Mutational series of a nanobody against Sulfitobacter succinate dehydrogenase

The starting design was a nanobody (VHH) that sat across helix and loop residues of a succinate dehydrogenase sequence from Sulfitobacter, touching it with all three complementarity-determining regions (CDRs).

Target sequence: MIRACLFTAIVALSACAEVQTAADKTGRKAATSAVTEVIAINFPQVPKPLIETFTGCIIDNAAAVEVRELAKASIVGVDDDTVAVVRNVMSRPATQTCLRDRALTSL

Starting nanobody: QLQLVESGGGLVQAGGSMRLSCAASRNISNYIVGWHRQAPGKQRELVAKIILGFTSYADSVKGRFTISRDNTKNTVYLQMNSLKVEDTAVYYCAAQEPGEEEVYWGQGTQVTVSS

Predicted starting complex, target first:
């Protein structure tokens, strides 16, 4: 049997959906600290177990430039401009949908 | 230990309205709170849930039912409008602290919608 069906064209399977922000991975980790601090101080109504949920939804729905600003704030310090970036991203419909979907996962 | 007490159920005509209350024995402002219902011979189903200001509804009740909370009274409400005979069920309040597995349940309140 010499039908080498192994000569199928190699199709590069691109799983881009789960890695669409991979280029900003280092910036996302640095930004996580800044966003966590903003939520803990400026949104005290958010239960402690949900801070990671809020942080994740904000970072997942921030533009690349906003993630870089938040990452810079983790180094130079959170200020009023940092809080304004977080509030702006949080107000977006996509971020609000993310929060609703992830905060209501139990029950 | 958290106790939940439902009230406000009863008999109502189709097309009518009714408001259910779920009173908690202590502060539940940071809990997920939901309403479930169980019709005779059916499985218990989620109707609505709320955490902070976020809400979710079953498709069968969306646009007719509204969940809300008054944290000053430790109470969660279910406003039911445009009621249908198929809304007839025992309605249960449930509460769960985020990050915890335990779910607290009330005893239920009967809602009967007559045509």
């Amino acid at each position: 049997m010499i039908r080498a069906c192994l000569f199928t064209a190699i199709v590069a399977l691109s799983a881009c959906a789960e890695v669409q922000t991979a280029a900003d991975k280092t910036g996302r980790k640095a930004a996580t600290s800044a966003v966590t601090e903003v939520i803990a101080i400026n949104f005290p109504q958010v239960p402690k177990p949900l801070i990671e949920t809020f942080t994740g939804c904000i970072i997942d729905n921030a533009a690349a430039v906003e993630v870089r600003e938040l990452a810079k704030a983790s180094i130079v310090g959170v200020d009023d401009d940092t809080v304004a970036v977080v509030r702006n991203v949080m107000s977006r419909p996509a971020t609000q949908t993310c929060l609703r979907d992830r905060a209501l996962t139990s029950l | 230990q958290l106790q939940l007490v439902e009230s406000g159920g009863g008999l109502v005509q189709a097309g009518g309205s009714m408001r259910l209350s779920c009173a908690a024995s202590r502060n539940i402002s940071n809990y997920i709170v939901g309403w479930h219902r169980q019709a005779p011979g059916k499985q218990r189903e989620l109707v609505a849930k709320i955490i902070l200001g976020f809400t979710s509804y079953a498709d069968s009740v969306k646009g007719r039912f509204t969940i809300s909370r008054d944290n000053t009274k430790n109470t969660v409400y279910l406003q039911m409008n445009s009621l249908k005979v198929e809304d007839t069920a025992v309605y249960y309040c449930a509460a769960q602290e985020p990050g915890e597995e335990e779910v607290y349940w009330g005893q239920g309140t009967q809602v009967t919608v007559s045509s």

Residues were numbered sequentially along each chain, not by an antibody scheme. In CDR2, Lys49 hydrogen-bonded to the backbone of target Leu104 and Ser106, while Ile51, Leu52 and Phe54 covered a largely hydrophobic surface. Binder Ile32, Ala94, Gln96 and Val103 gathered around the target's terminal Leu107, and binder Asn30 and Pro98 rested on target Pro47 and Leu50, respectively.

All structures and binding outcomes were predictions, with no affinity measurements behind them. Each step mutated the best design so far, called the reference, and was compared with it.

Step 1. Mutating glycine 53 to tryptophan in CDR2 gave a design predicted to bind better. The glycine had made no steady contact, whereas the indole lay against target Phe54, probably burying hydrophobic surface that had gone unused. This design became the reference.

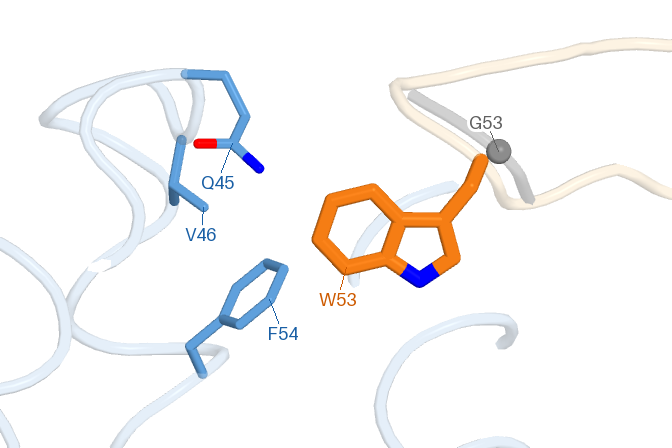
Glycine 53 to tryptophan near target Gln45, Val46 and Phe54, with the old residue in gray, the new in orange and target residues in blue. Throughout, dashed lines are the polar contacts of just the one model drawn; some don't hold up in repeat predictions, and the text doesn't count them.

Step 2. With leucine 52 to phenylalanine and serine 56 to aspartate, both in CDR2, the nanobody was predicted to bind far worse. Leu52 had fitted against target Gln45, Pro47 and Phe54, while Ser56 had only grazed target Leu104. The variant could not be placed reliably on the target. Either a bulky ring or a charge beside a hydrophobic residue may have been responsible, and neither mutation was kept.

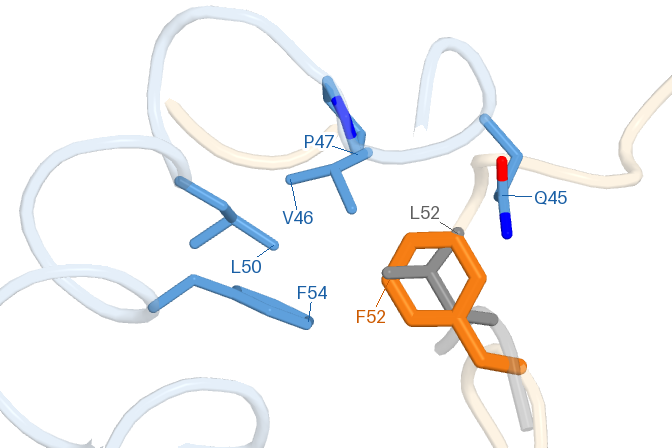
Leucine 52 to phenylalanine, with target Gln45, Pro47 and Phe54.

Step 3. Phenylalanine 54 to tyrosine in CDR2 worsened predicted binding. The phenylalanine had lain against target Gln96, Leu99 and Arg100. Tyrosine kept the last two, hydrogen-bonded to target Gln96 and reached target Leu104, but binder Leu52 lost target Gln45. The new bond apparently did not repay the cost of accommodating a larger, more polar side chain, and the reference stood.

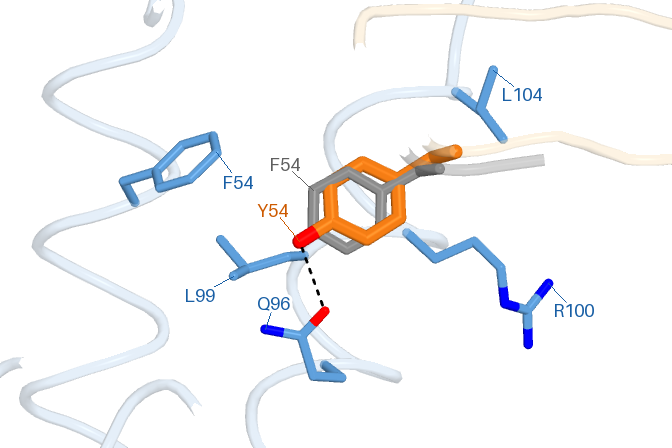
Phenylalanine 54 to tyrosine, beside target Gln96, Leu99, Arg100 and Leu104.

Step 4. A variant combining isoleucine 51 to methionine with phenylalanine 54 to tryptophan was predicted to bind far worse. Ile51 had contacted target Leu50, Ala103 and Leu104, next to the helical patch under binder Phe54. No dependable model of the new complex emerged. Crowding of CDR2 was plausible but could not be assigned to either mutation, and both were dropped.

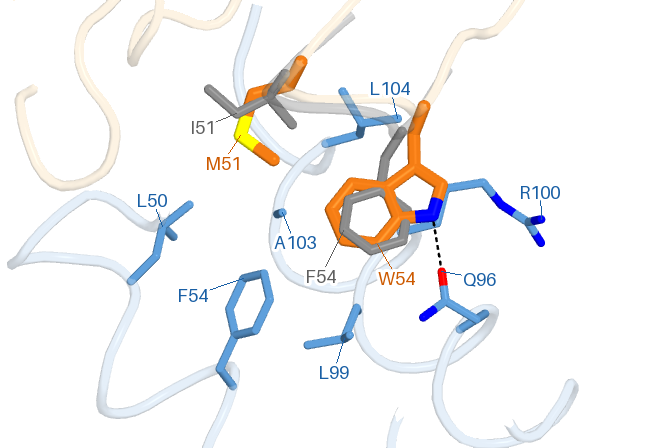
Isoleucine 51 to methionine and phenylalanine 54 to tryptophan, with target Leu50, Leu99, Arg100 and Leu104.

Step 5. Predicted binding fell sharply when leucine 52 was mutated to glutamine. Leucine had met target Gln45, Pro47 and Phe54, and without it the nanobody's placement became uncertain. Because glutamine is similar in size but polar, the result suggested that this site needed a hydrophobic side chain. Leu52 stayed.

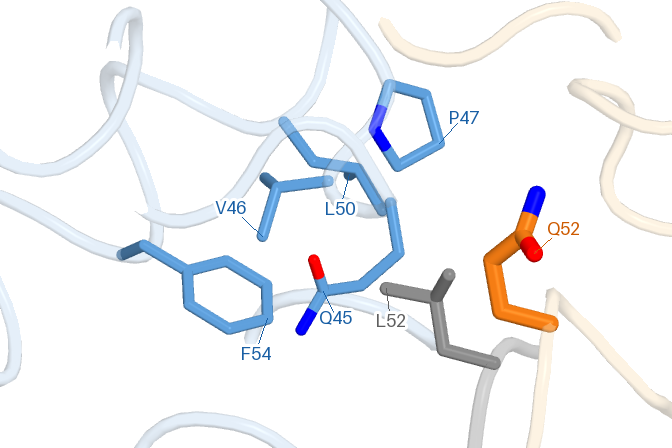
Leucine 52 to glutamine, among target Gln45, Val46, Pro47 and Phe54.

Step 6. Tryptophan 53 to valine, together with phenylalanine 54 to leucine, produced a design predicted to bind far worse. Valine made no steady contact where tryptophan had reached target Phe54. Leu54 retained only target Leu99 of the ring's partners, and binder Ile51 lost target Ala103. Shrinking both neighbors seemed to thin the CDR2 interface, and the reference was unchanged.

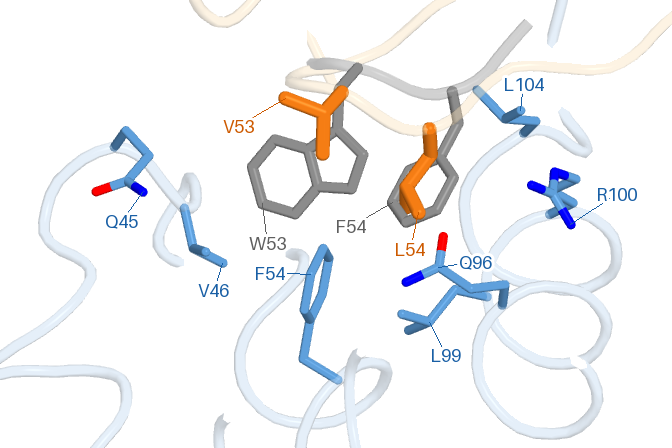
Tryptophan 53 to valine and phenylalanine 54 to leucine, with target Phe54, Gln96, Leu99 and Arg100.

Step 7. With phenylalanine 54 to leucine alone, the design was predicted to bind better. Leucine gave up target Gln96 but held Leu99 and Arg100, and binder Trp53 gained target Met90, perhaps because a smaller neighbor let the indole settle. This design became the reference. It differed from the step 6 variant only at position 53, which traced that loss to valine replacing tryptophan.

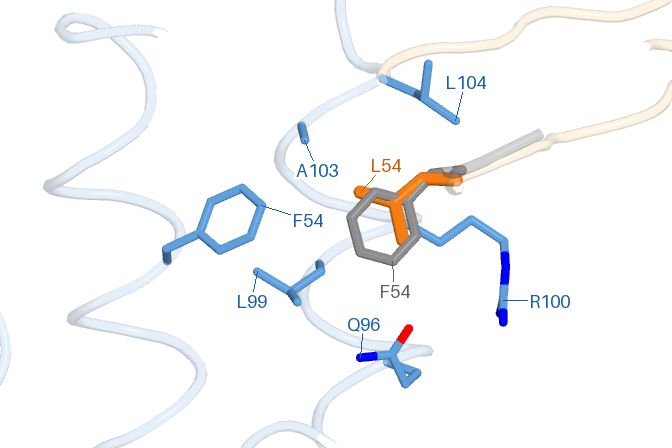
Phenylalanine 54 to leucine, beside target Gln96, Leu99 and Arg100.

Step 8. In CDR3, proline 98 to arginine led to worse predicted binding. Proline had touched target Pro47 and Leu50, and arginine kept only Leu50. Binder Ile32 and Leu52 gained contacts, but Asn30, Leu52 and Trp53 lost target Pro47, Gln45 and Met90, respectively. A long, charged side chain probably suited this nonpolar patch poorly and shifted the interface. It was not carried forward.

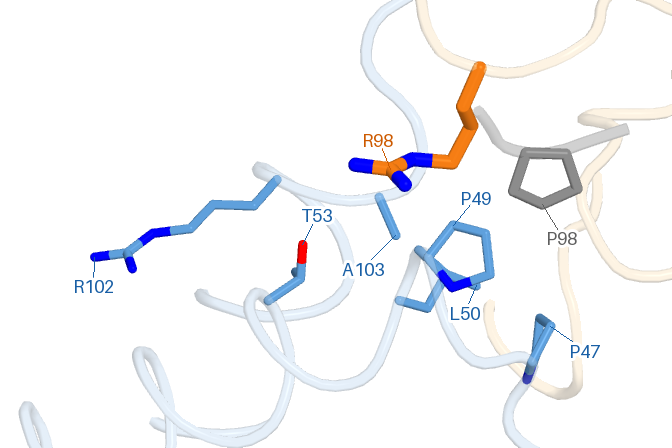
Proline 98 to arginine, with target Pro47, Pro49, Leu50 and Arg102.

Step 9. Glutamate 101 to aspartate in CDR3 left predicted binding about the same. Neither residue contacted the target steadily and the charge was preserved, consistent with a position outside the interface. The reference was retained.

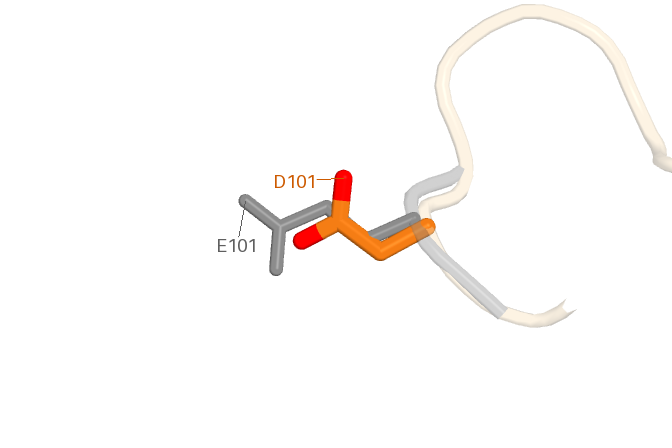
Glutamate 101 to aspartate, with no target residue near enough to be drawn.

Step 10. After mutation of leucine 54 to serine, the nanobody was predicted to bind far worse. Leucine had rested on target Leu99 and Arg100, whereas the serine variant had no trustworthy binding geometry. Position 54 thus appeared to need moderate hydrophobic bulk, which a small polar residue could not supply. Leu54 was kept.

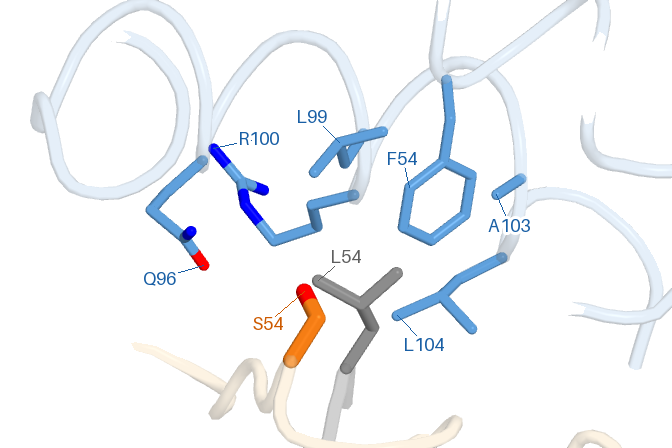
Leucine 54 to serine, near target Leu99, Arg100 and Leu104.

Step 11. Pairing tryptophan 53 to glycine with serine 56 to glycine made predicted binding far worse. In the reference, Trp53 lay against target Phe54 and Met90 and hydrogen-bonded to target Gln96, and glycine did none of this. Position 56 brushed target Leu104 before and after. Loss of the indole was the likelier cause, given step 1, although added flexibility at position 56 could have contributed. The pair was discarded.

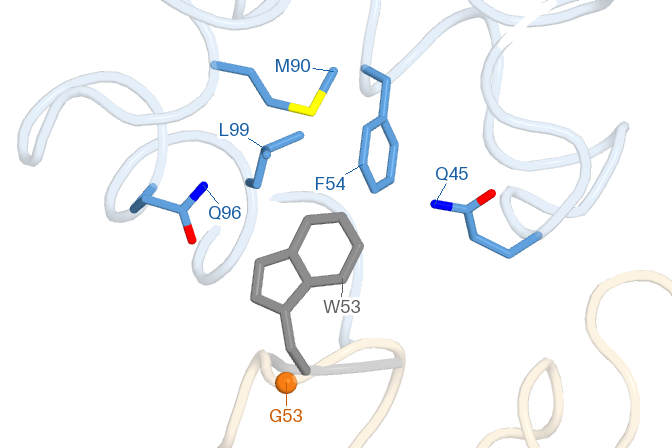
Tryptophan 53 to glycine, with target Phe54, Met90 and Gln96.

Step 12. The variant carrying valine 33 to methionine in CDR1 was predicted to bind about as well as the reference. Both side chains only skimmed target Leu107. Binder Gln96 lost a hydrogen bond to target Ser106, and binder Pro98 lost target Pro47, without evident cost. The mutation was not adopted.

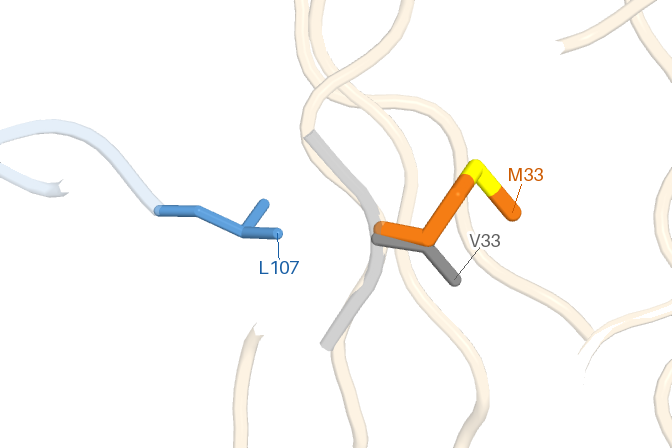
Valine 33 to methionine, beside target Leu107.

Step 13. Mutating glycine 99 to leucine in CDR3 made little difference to predicted binding. Leucine leaned on target Pro49, which glycine had scarcely reached, and target Pro47 exchanged binder Pro98 for Leu52 as a partner. The contacts did not explain why the added packing brought no gain. Gly99 remained.

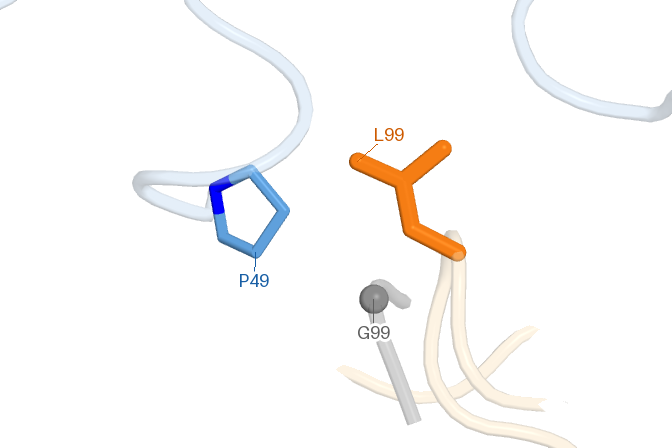
Glycine 99 to leucine, beside target Pro49.

Step 14. Far worse binding was predicted for isoleucine 32 to threonine in CDR1 combined with tryptophan 53 to phenylalanine. Thr32 still touched target Leu107. Phe53 met target Phe54 and Gln96 but lacked the indole's hydrogen bond and its reach to target Met90. Binder Leu54 gained target Leu104, while binder Gln96 lost its bond to target Ser106. Both the smaller ring and the more polar position 32 may have mattered, and neither was kept.

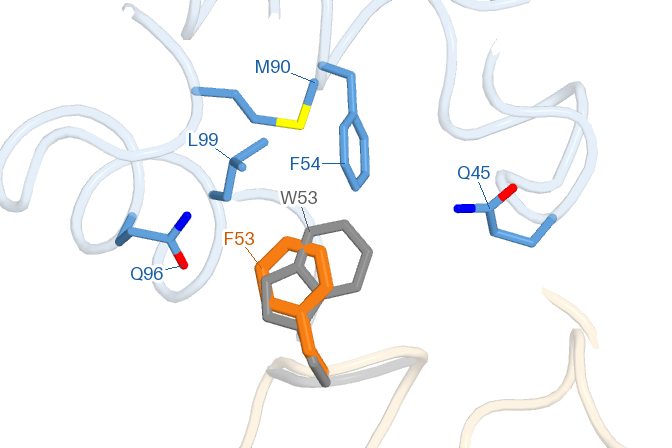
Tryptophan 53 to phenylalanine, with target Phe54, Met90 and Gln96.

Step 15. Serine 56 to histidine and proline 98 to valine yielded a design predicted to bind better. Histidine, like serine, hardly touched target Leu104. Valine kept target Leu50 and traded Pro47 for Pro49, while binder Ile32 gained target Leu104 and binder Leu52 gained target Pro47. The contacts hinted at a better hydrophobic fit around Val98, but neither mutation was tested alone. Both entered the reference.

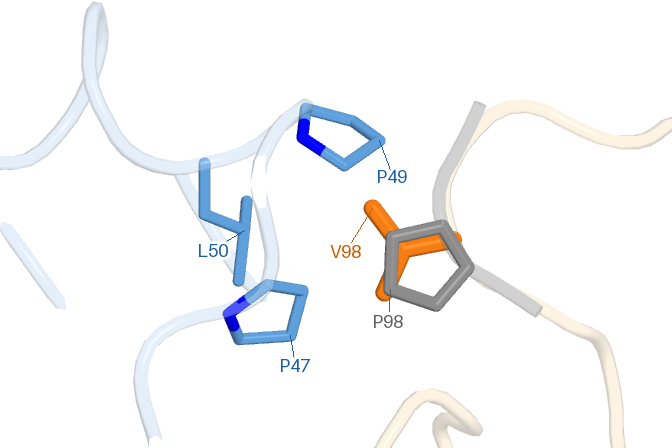
Proline 98 to valine, with target Pro47, Pro49 and Leu50.

Step 16. Predicted binding was essentially unchanged by asparagine 30 to serine in CDR1. Both residues rested on target Pro47, suggesting that either small polar side chain could serve there. The reference kept Asn30.

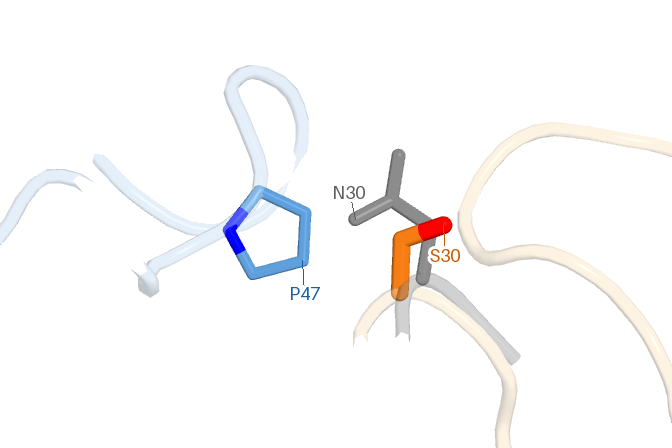
Asparagine 30 to serine, beside target Pro47.

The best design overall came from step 15 and carried Trp53, Leu54, His56 and Val98. It was predicted to bind far better than the starting design, and its interface was modelled with confidence.

Final nanobody: QLQLVESGGGLVQAGGSMRLSCAASRNISNYIVGWHRQAPGKQRELVAKIILWLTHYADSVKGRFTISRDNTKNTVYLQMNSLKVEDTAVYYCAAQEVGEEEVYWGQGTQVTVSS

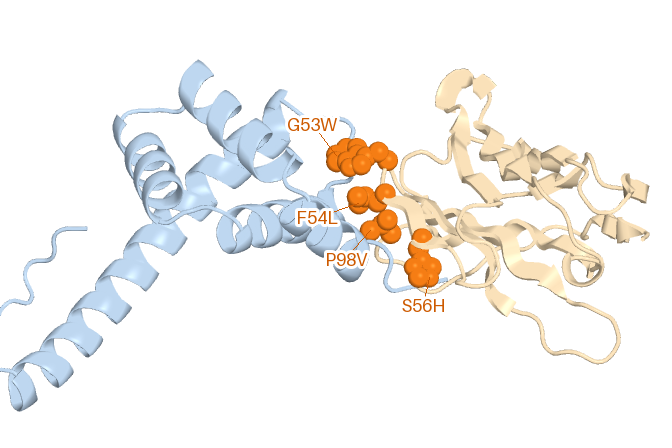
The whole final complex, with the target in pale blue, the binder in pale orange and side chains that differ from the start as orange spheres.

Taken together, the predictions favored a hydrophobic CDR2 with closely matched side-chain sizes. This meant leucine at position 52 against target Gln45, Val46, Pro47 and Phe54; tryptophan at 53, spanning target Phe54 and Met90 and hydrogen-bonding to target Gln96; and leucine at 54 on target Leu99 and Arg100. At position 98 they favored a compact nonpolar residue over target Leu50, with valine doing best in the company of His56. The backbone hydrogen bonds made by binder Lys49 and the cluster around target Leu107 persisted in the final model, although their contribution was not isolated.

Mutations at binder positions 30, 33, 99 and 101 made little predicted difference. The predictions argued against polar side chains at 52 or 54, a smaller residue in place of Trp53, and arginine at 98; less certainly, because the mutations came in pairs, they also disfavored phenylalanine at 52 and tryptophan at 54.